# A nanobody against a Thermaceae PepSY domain

The binder covers a helix near the start of a PepSY domain-containing protein from Thermaceae, along with the stretch that follows and the edge of a neighboring strand. It is a nanobody of 121 residues. Every structure and binding outcome described here is computed rather than measured.

Target sequence: MLEVKEAVRIAMDYIQSLYSEKQLPELRLEEVELTPDNQFWEVTLSFVVREPTAYLSLGEAARTREYKVFRINAETGQVQSMKIRRF

Starting nanobody: QVQLQESGGGLEQPGGSLRLSCATSGVTGQIIMRGWYRQAPGKQRELVATFILEYRKEYADFVEGRFTISRDNAKNTVYLQMNGLRPEDTAVYYCHAFIASGRNYALTDYWGQGTQVTVSS

Residues are numbered sequentially along each chain, without an antibody numbering scheme. Each design is made from, and compared with, the best design so far, and all substitutions are in the binder.

## CDR3 and the target's helix

Problem: Asp109 forms salt bridges with the target's Lys5 and Arg9. Does arginine in place of Asp109 do anything to predicted binding?

Solution: Yes, it weakens it greatly, and no reliable pose emerges. A positive side chain facing two positive target residues probably turns attraction into repulsion. Asp109 stays.

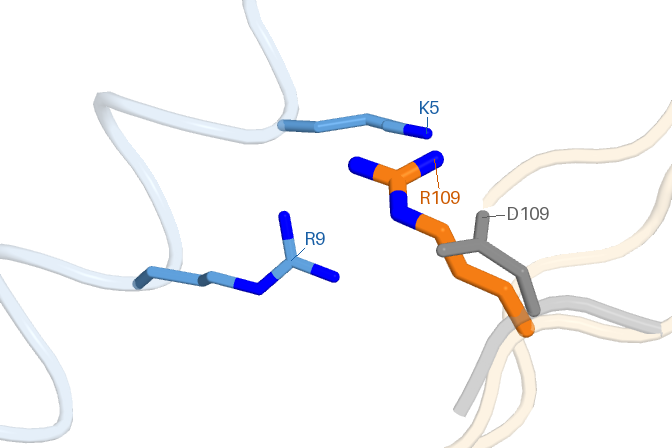
Arginine in place of Asp109, laid onto the earlier pose near target Lys5 and Arg9, with the old side chain gray, the new one orange and target residues blue. These views use one predicted model apiece and draw its polar contacts as dashes; some don't hold up in repeat predictions, and the text doesn't count them.

Problem: Leu107 rests against the target's Arg9 and Met12. With glutamine in place of Leu107, is the binder expected to bind more or less avidly?

Solution: Less avidly, it seems. Glutamine keeps only the Met12 contact, although the binder's Ile32 gains one with target Val8. A polar amide likely suits methionine and arginine's hydrocarbon stem less well, so leucine remains.

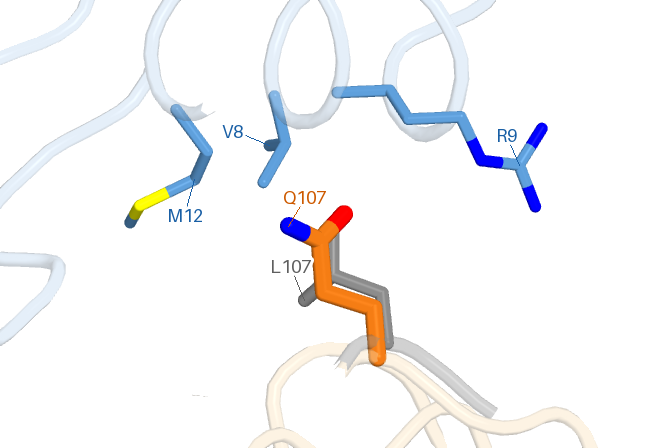
Glutamine in place of Leu107, with target Val8, Arg9 and Met12.

Problem: Ile52 in CDR2 touches the target's Val4, and Phe98 lies against its Lys5 and Arg9. Would valine in place of Ile52, with glutamine in place of Phe98, hurt the predicted grip?

Solution: Yes, severely, leaving no dependable pose. Both substitutions remove nonpolar surface from the helix contact, but their effects cannot be separated. Neither is kept.

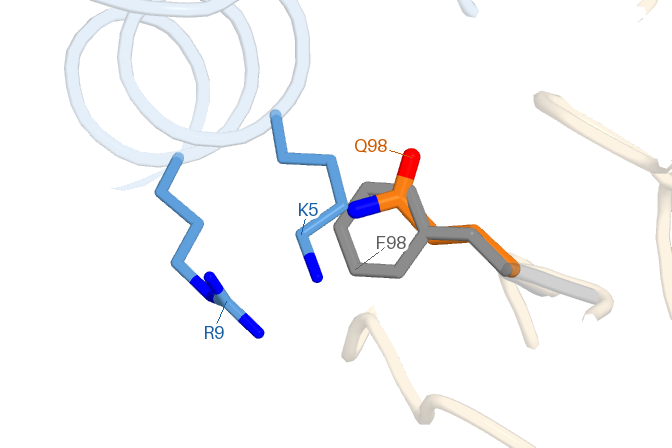
Glutamine in place of Phe98, laid onto the earlier pose beside target Lys5 and Arg9.

Problem: Tyr105 contacts the target's Leu27. Is the design with alanine in place of Tyr105 a stronger or weaker binder in the model?

Solution: Stronger, and it becomes the best design so far. Alanine touches both Met12 and Leu27, and the binder's Phe98 and Leu107 now reach target Val8, though its Tyr55 and Arg56 lose their bonds to target Glu33. Perhaps tyrosine, with its polar hydroxyl, fits this nonpolar patch awkwardly, and removing it lets the loop settle.

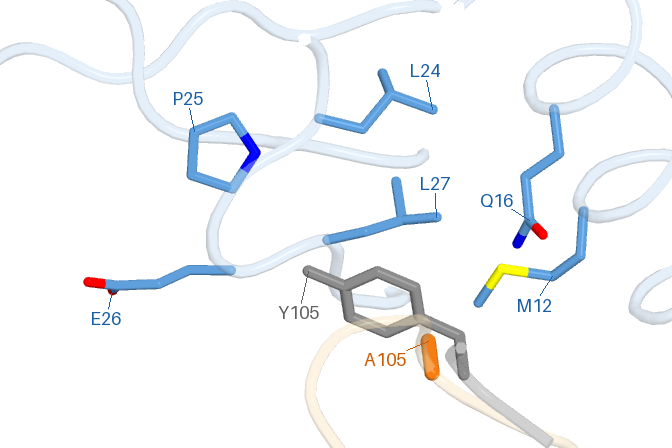
Alanine in place of Tyr105, with target residues including Met12, Leu24 and Leu27.

## Across the strand and the helix

Problem: Ile32 in CDR1 leans on the target's Leu29. Is valine in place of Ile32 predicted to give a better, worse or equivalent binder?

Solution: A worse binder, so isoleucine stays. Yet valine touches both Val8 and Leu29, and the binder's Tyr55 and Arg56 recover their bonds to target Glu33. The contacts do not explain the result.

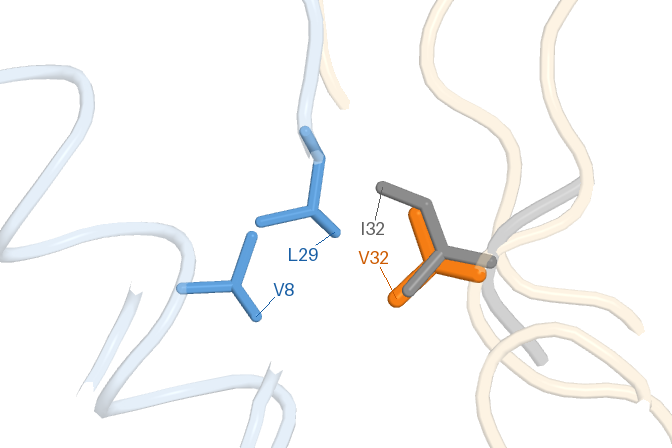
Valine in place of Ile32, with target Val8 and Leu29.

Problem: Phe98 sits on the target's Lys5 and Val8, while Asp109 pairs with its Lys5 and Arg9. With glutamate in place of Phe98 and isoleucine in place of Asp109, would you call the modelled binder stronger or weaker?

Solution: Much weaker, with no trustworthy pose, and both are dropped. The pair effectively swaps the nonpolar and acidic positions. Either change could be responsible, but the helix seems to care where each kind of side chain sits.

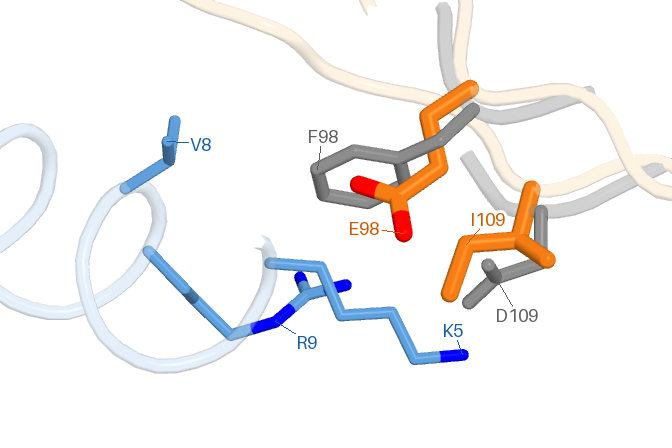
Glutamate in place of Phe98 and isoleucine in place of Asp109, laid onto the earlier pose with target Lys5, Val8 and Arg9.

Problem: Arg56 in CDR2 hydrogen-bonds to the backbone of the target's Val32. Does asparagine in place of Arg56 affect predicted binding at all?

Solution: Yes, it weakens it. Asparagine makes no lasting contact with the target, probably because it is too short to reach the strand. It also lacks a charge to complement the glutamates there. Arg56 is retained.

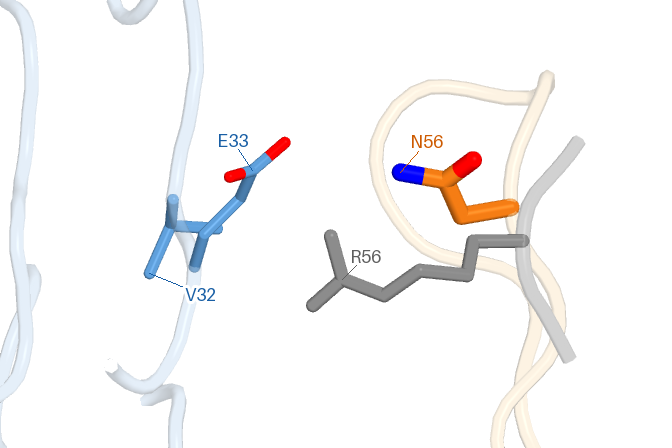
Asparagine in place of Arg56, with target Val32 and Glu33.

Problem: Asn104 makes a backbone hydrogen bond with the target's Gln16, and Ala105 touches its Met12 and Leu27. With aspartate in place of Asn104 and glycine in place of Ala105, is binding predicted to be more or less avid?

Solution: Less avid, and neither is carried forward. Aspartate preserves the hydrogen bond, but glycine has no steady contact. The binder's Asp109 loses its bridge to target Arg9, while its Arg56 gains one to target Glu33. Losing alanine's nonpolar contact may matter, though neither substitution is tested alone.

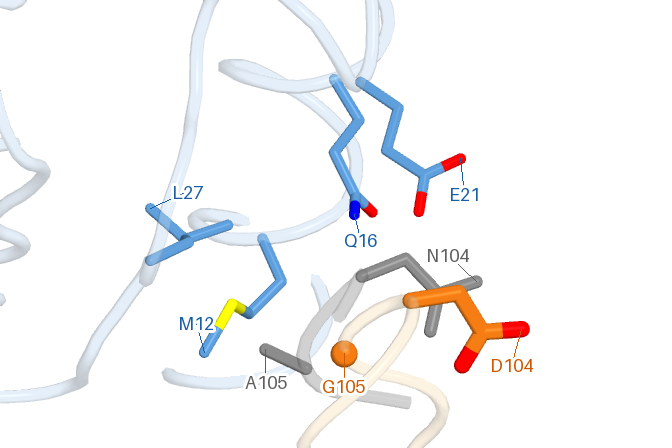
Aspartate in place of Asn104 and glycine in place of Ala105, with target Met12, Gln16, Glu21 and Leu27.

Problem: Tyr55 in CDR2 currently has no steady contact with the target. Would arginine in place of Tyr55 hurt the computed grip?

Solution: No, it would improve it, making this the best design so far. Arg55 hydrogen-bonds to the backbone of target Glu30 and forms a salt bridge with Glu31, which the binder's Arg56 now also engages. A long, positive side chain appears well matched to this acidic strand.

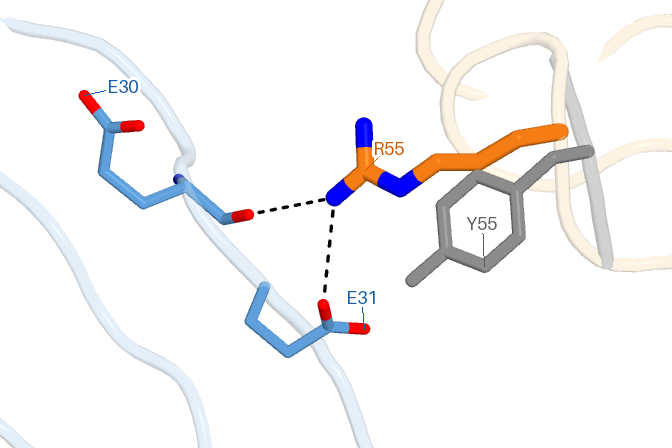
Arginine in place of Tyr55, with target Glu30 and Glu31.

## The CDR3 loop and CDR2

Problem: Ala100 makes no consistent target contact, and Ala105 touches the target's Met12 and Leu27. Do tyrosine in place of Ala100 and phenylalanine in place of Ala105 give a stronger or weaker predicted binder?

Solution: Stronger, and both enter the best design so far. Tyr100 takes over target Met12 and Leu27, while Phe105 spreads across target Ile15, Gln16, Glu21, Leu24 and Leu27. The backbone bond from the binder's Asn104 moves from Gln16 to Glu21. Its Leu107 adds a backbone bond to target Arg9, and its Gln30 settles against target Leu29. The rings plausibly cover the largely nonpolar patch more fully, but neither can take the credit alone.

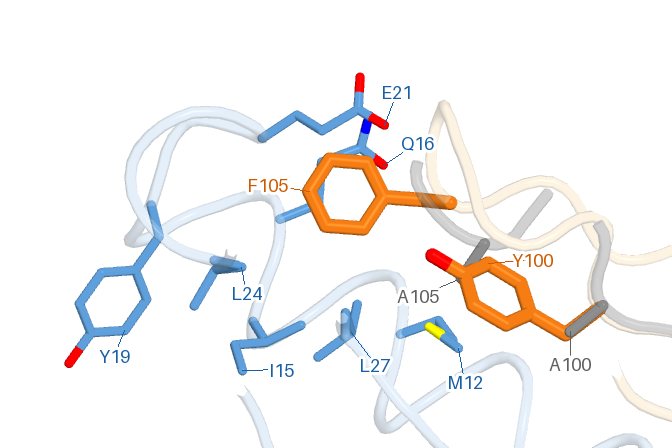
Tyrosine in place of Ala100 and phenylalanine in place of Ala105, with target residues including Met12, Ile15, Leu24 and Leu27.

Problem: Asn104 now has its backbone hydrogen bond with the target's Glu21. How does tyrosine in place of Asn104 fare in the prediction: better, worse or equivalent?

Solution: Worse, so asparagine stays. Tyrosine makes no stable contact, and neighboring Phe105 loses target Ile15. Since the lost bond involves the backbone, the bulky ring may act by altering the loop's shape.

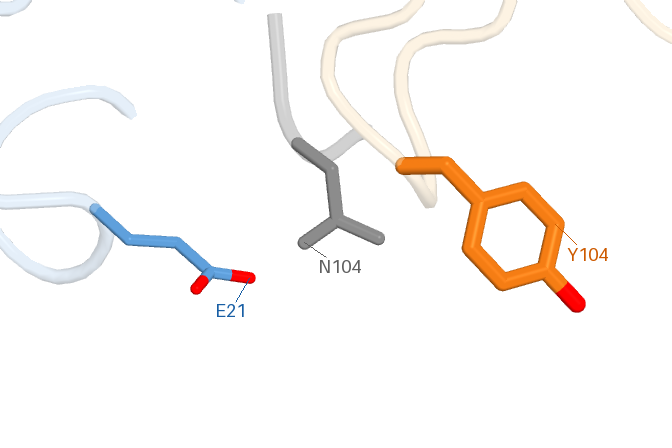
Tyrosine in place of Asn104, with target Glu21.

Problem: Phe98 covers the target's Lys5, Val8 and Arg9. With histidine in place of Phe98, would you expect a stronger or weaker binder?

Solution: Far weaker in the prediction, with no credible pose. This lone substitution shows that a smaller, more polar ring is no stand-in. Like the glutamine and glutamate designs, it suggests a need for a large nonpolar face against the valine and the stems of the basic residues. Phe98 remains.

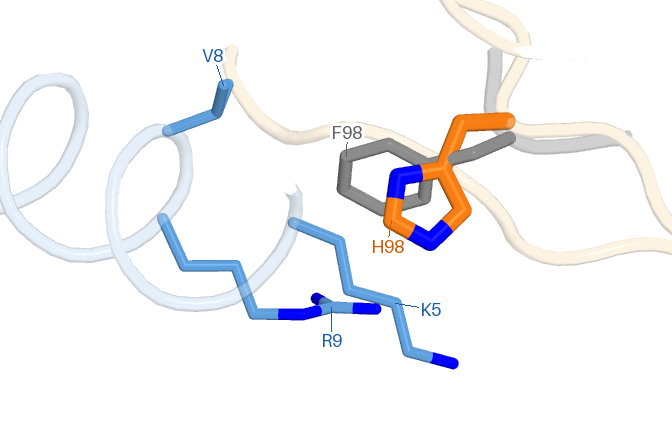
Histidine in place of Phe98, laid onto the earlier pose with target Lys5, Val8 and Arg9.

Problem: Arg55 bonds to the target's Glu30 backbone and Glu31 side chain. Does tryptophan in place of Arg55 change predicted binding?

Solution: Yes, it weakens it sharply and is discarded. Tryptophan finds no steady partner. The binder's Arg56, Gln30 and Met33 lose their bridge or packing with target Glu31, Leu29 and Val4, respectively, although its Tyr100 gains a hydrogen bond to the target's Leu27 backbone. Here, positive charge seems more useful than aromatic bulk.

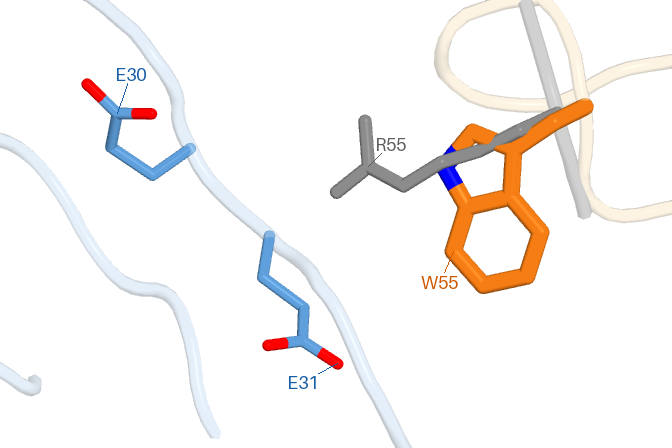
Tryptophan in place of Arg55, with target Glu30 and Glu31.

Problem: Gly102 has no regular target contact, while Phe105 touches the target's Ile15, Gln16, Glu21, Leu24 and Leu27. With threonine in place of Gly102 and alanine in place of Phe105, is modelled binding more or less avid?

Solution: Less avid, it seems, and both are set aside. Threonine only grazes target Leu27, and alanine just brushes Gln16. Hydrogen bonds from the binder's Tyr37, Asn104 and Leu107 to target Glu3, Glu21 and Arg9, respectively, disappear. Removing the ring is a plausible cause, but threonine could also disturb the loop.

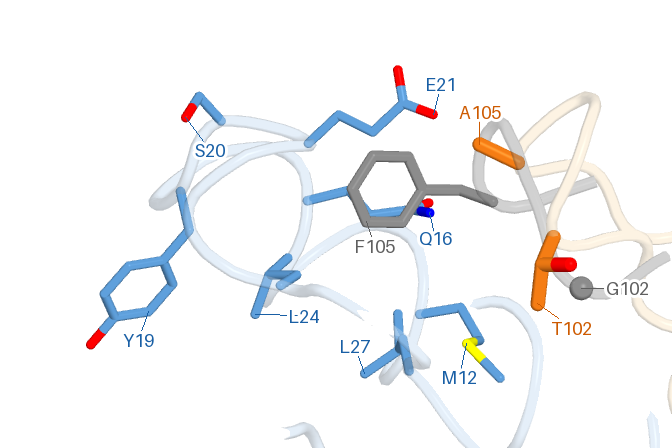
Threonine in place of Gly102 and alanine in place of Phe105, with target residues including Gln16, Glu21, Leu24 and Leu27.

Problem: Leu53 lies against the target's Leu29 and Glu31, and Arg103 only skims its Glu21. Would valine in place of Leu53, with leucine in place of Arg103, hurt the predicted grip?

Solution: Yes, badly, so neither is kept. Valine retains only Leu29, and Leu103 has no lasting contact. The binder's Tyr37 and Asn104 lose their hydrogen bonds, and its Phe105 loses target Ile15. Shorter reach and lost charge may both contribute.

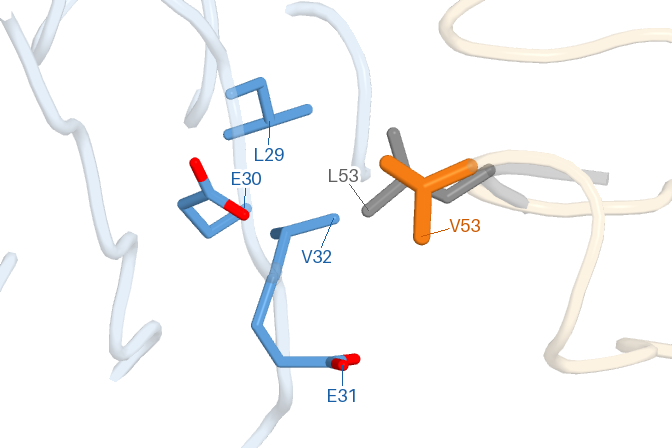
Valine in place of Leu53, with target Leu29, Glu30, Glu31 and Val32.

Problem: Arg103 makes only that glancing contact with the target's Glu21. Is the design with methionine in place of Arg103 predicted to be stronger or weaker?

Solution: Weaker, so arginine stays. Methionine has no steady contact, and the same Tyr37, Asn104 and Phe105 interactions vanish, although the binder's Tyr100 gains a hydrogen bond to the target's Leu27 backbone. Arginine's charge may help position the loop near Glu21 even without close contact.

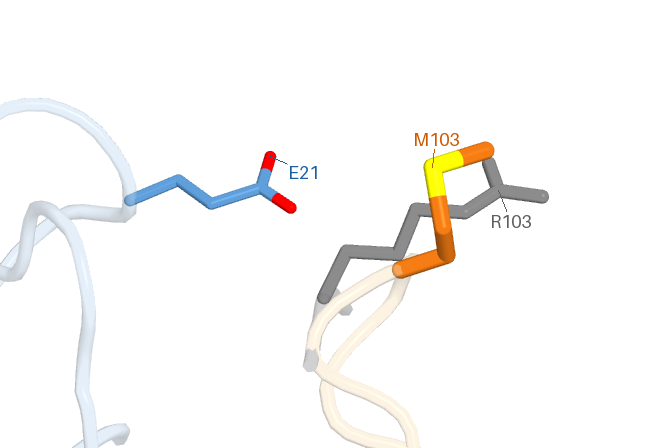
Methionine in place of Arg103, with target Glu21.

## The whole interface

The best design overall carries arginine in place of Tyr55, tyrosine in place of Ala100 and phenylalanine in place of Tyr105. It is predicted to bind far better than the starting nanobody, with a confidently modelled interface.

Final nanobody: QVQLQESGGGLEQPGGSLRLSCATSGVTGQIIMRGWYRQAPGKQRELVATFILERRKEYADFVEGRFTISRDNAKNTVYLQMNGLRPEDTAVYYCHAFIYSGRNFALTDYWGQGTQVTVSS

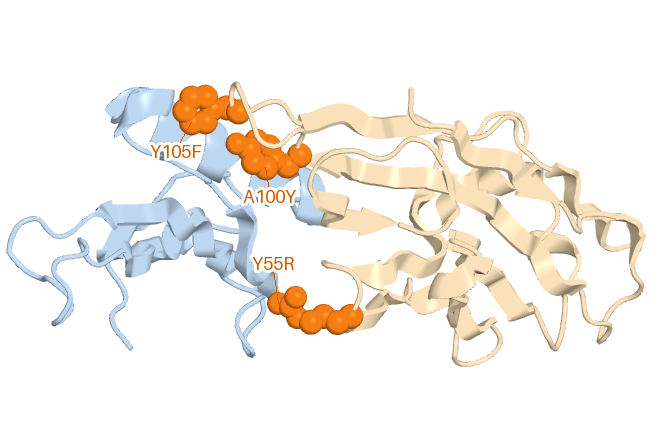
The final complex, with the target pale blue, the binder pale orange and side chains that differ from the start as orange spheres.

Along the target's helix, the predictions favor large nonpolar side chains at binder positions 98 and 107, phenylalanine and leucine, with Asp109 facing target Lys5 and Arg9. Over the patch around target Met12, Ile15, Leu24 and Leu27, they favor Tyr100 and Phe105 together, with Arg103 and Asn104 retained in the loop.

At the target's strand, they favor arginines at binder positions 55 and 56, facing Glu31 and the nearby backbone, and Ile32 against target Leu29. The binder's Ile52 and Leu53 also contribute packing, though neither is tested alone.

The predictions argue most strongly against a polar residue at binder position 98, a positive charge at 109 and tryptophan at 55. They also discourage glutamine at 107 and giving up the arginine at 56 or 103.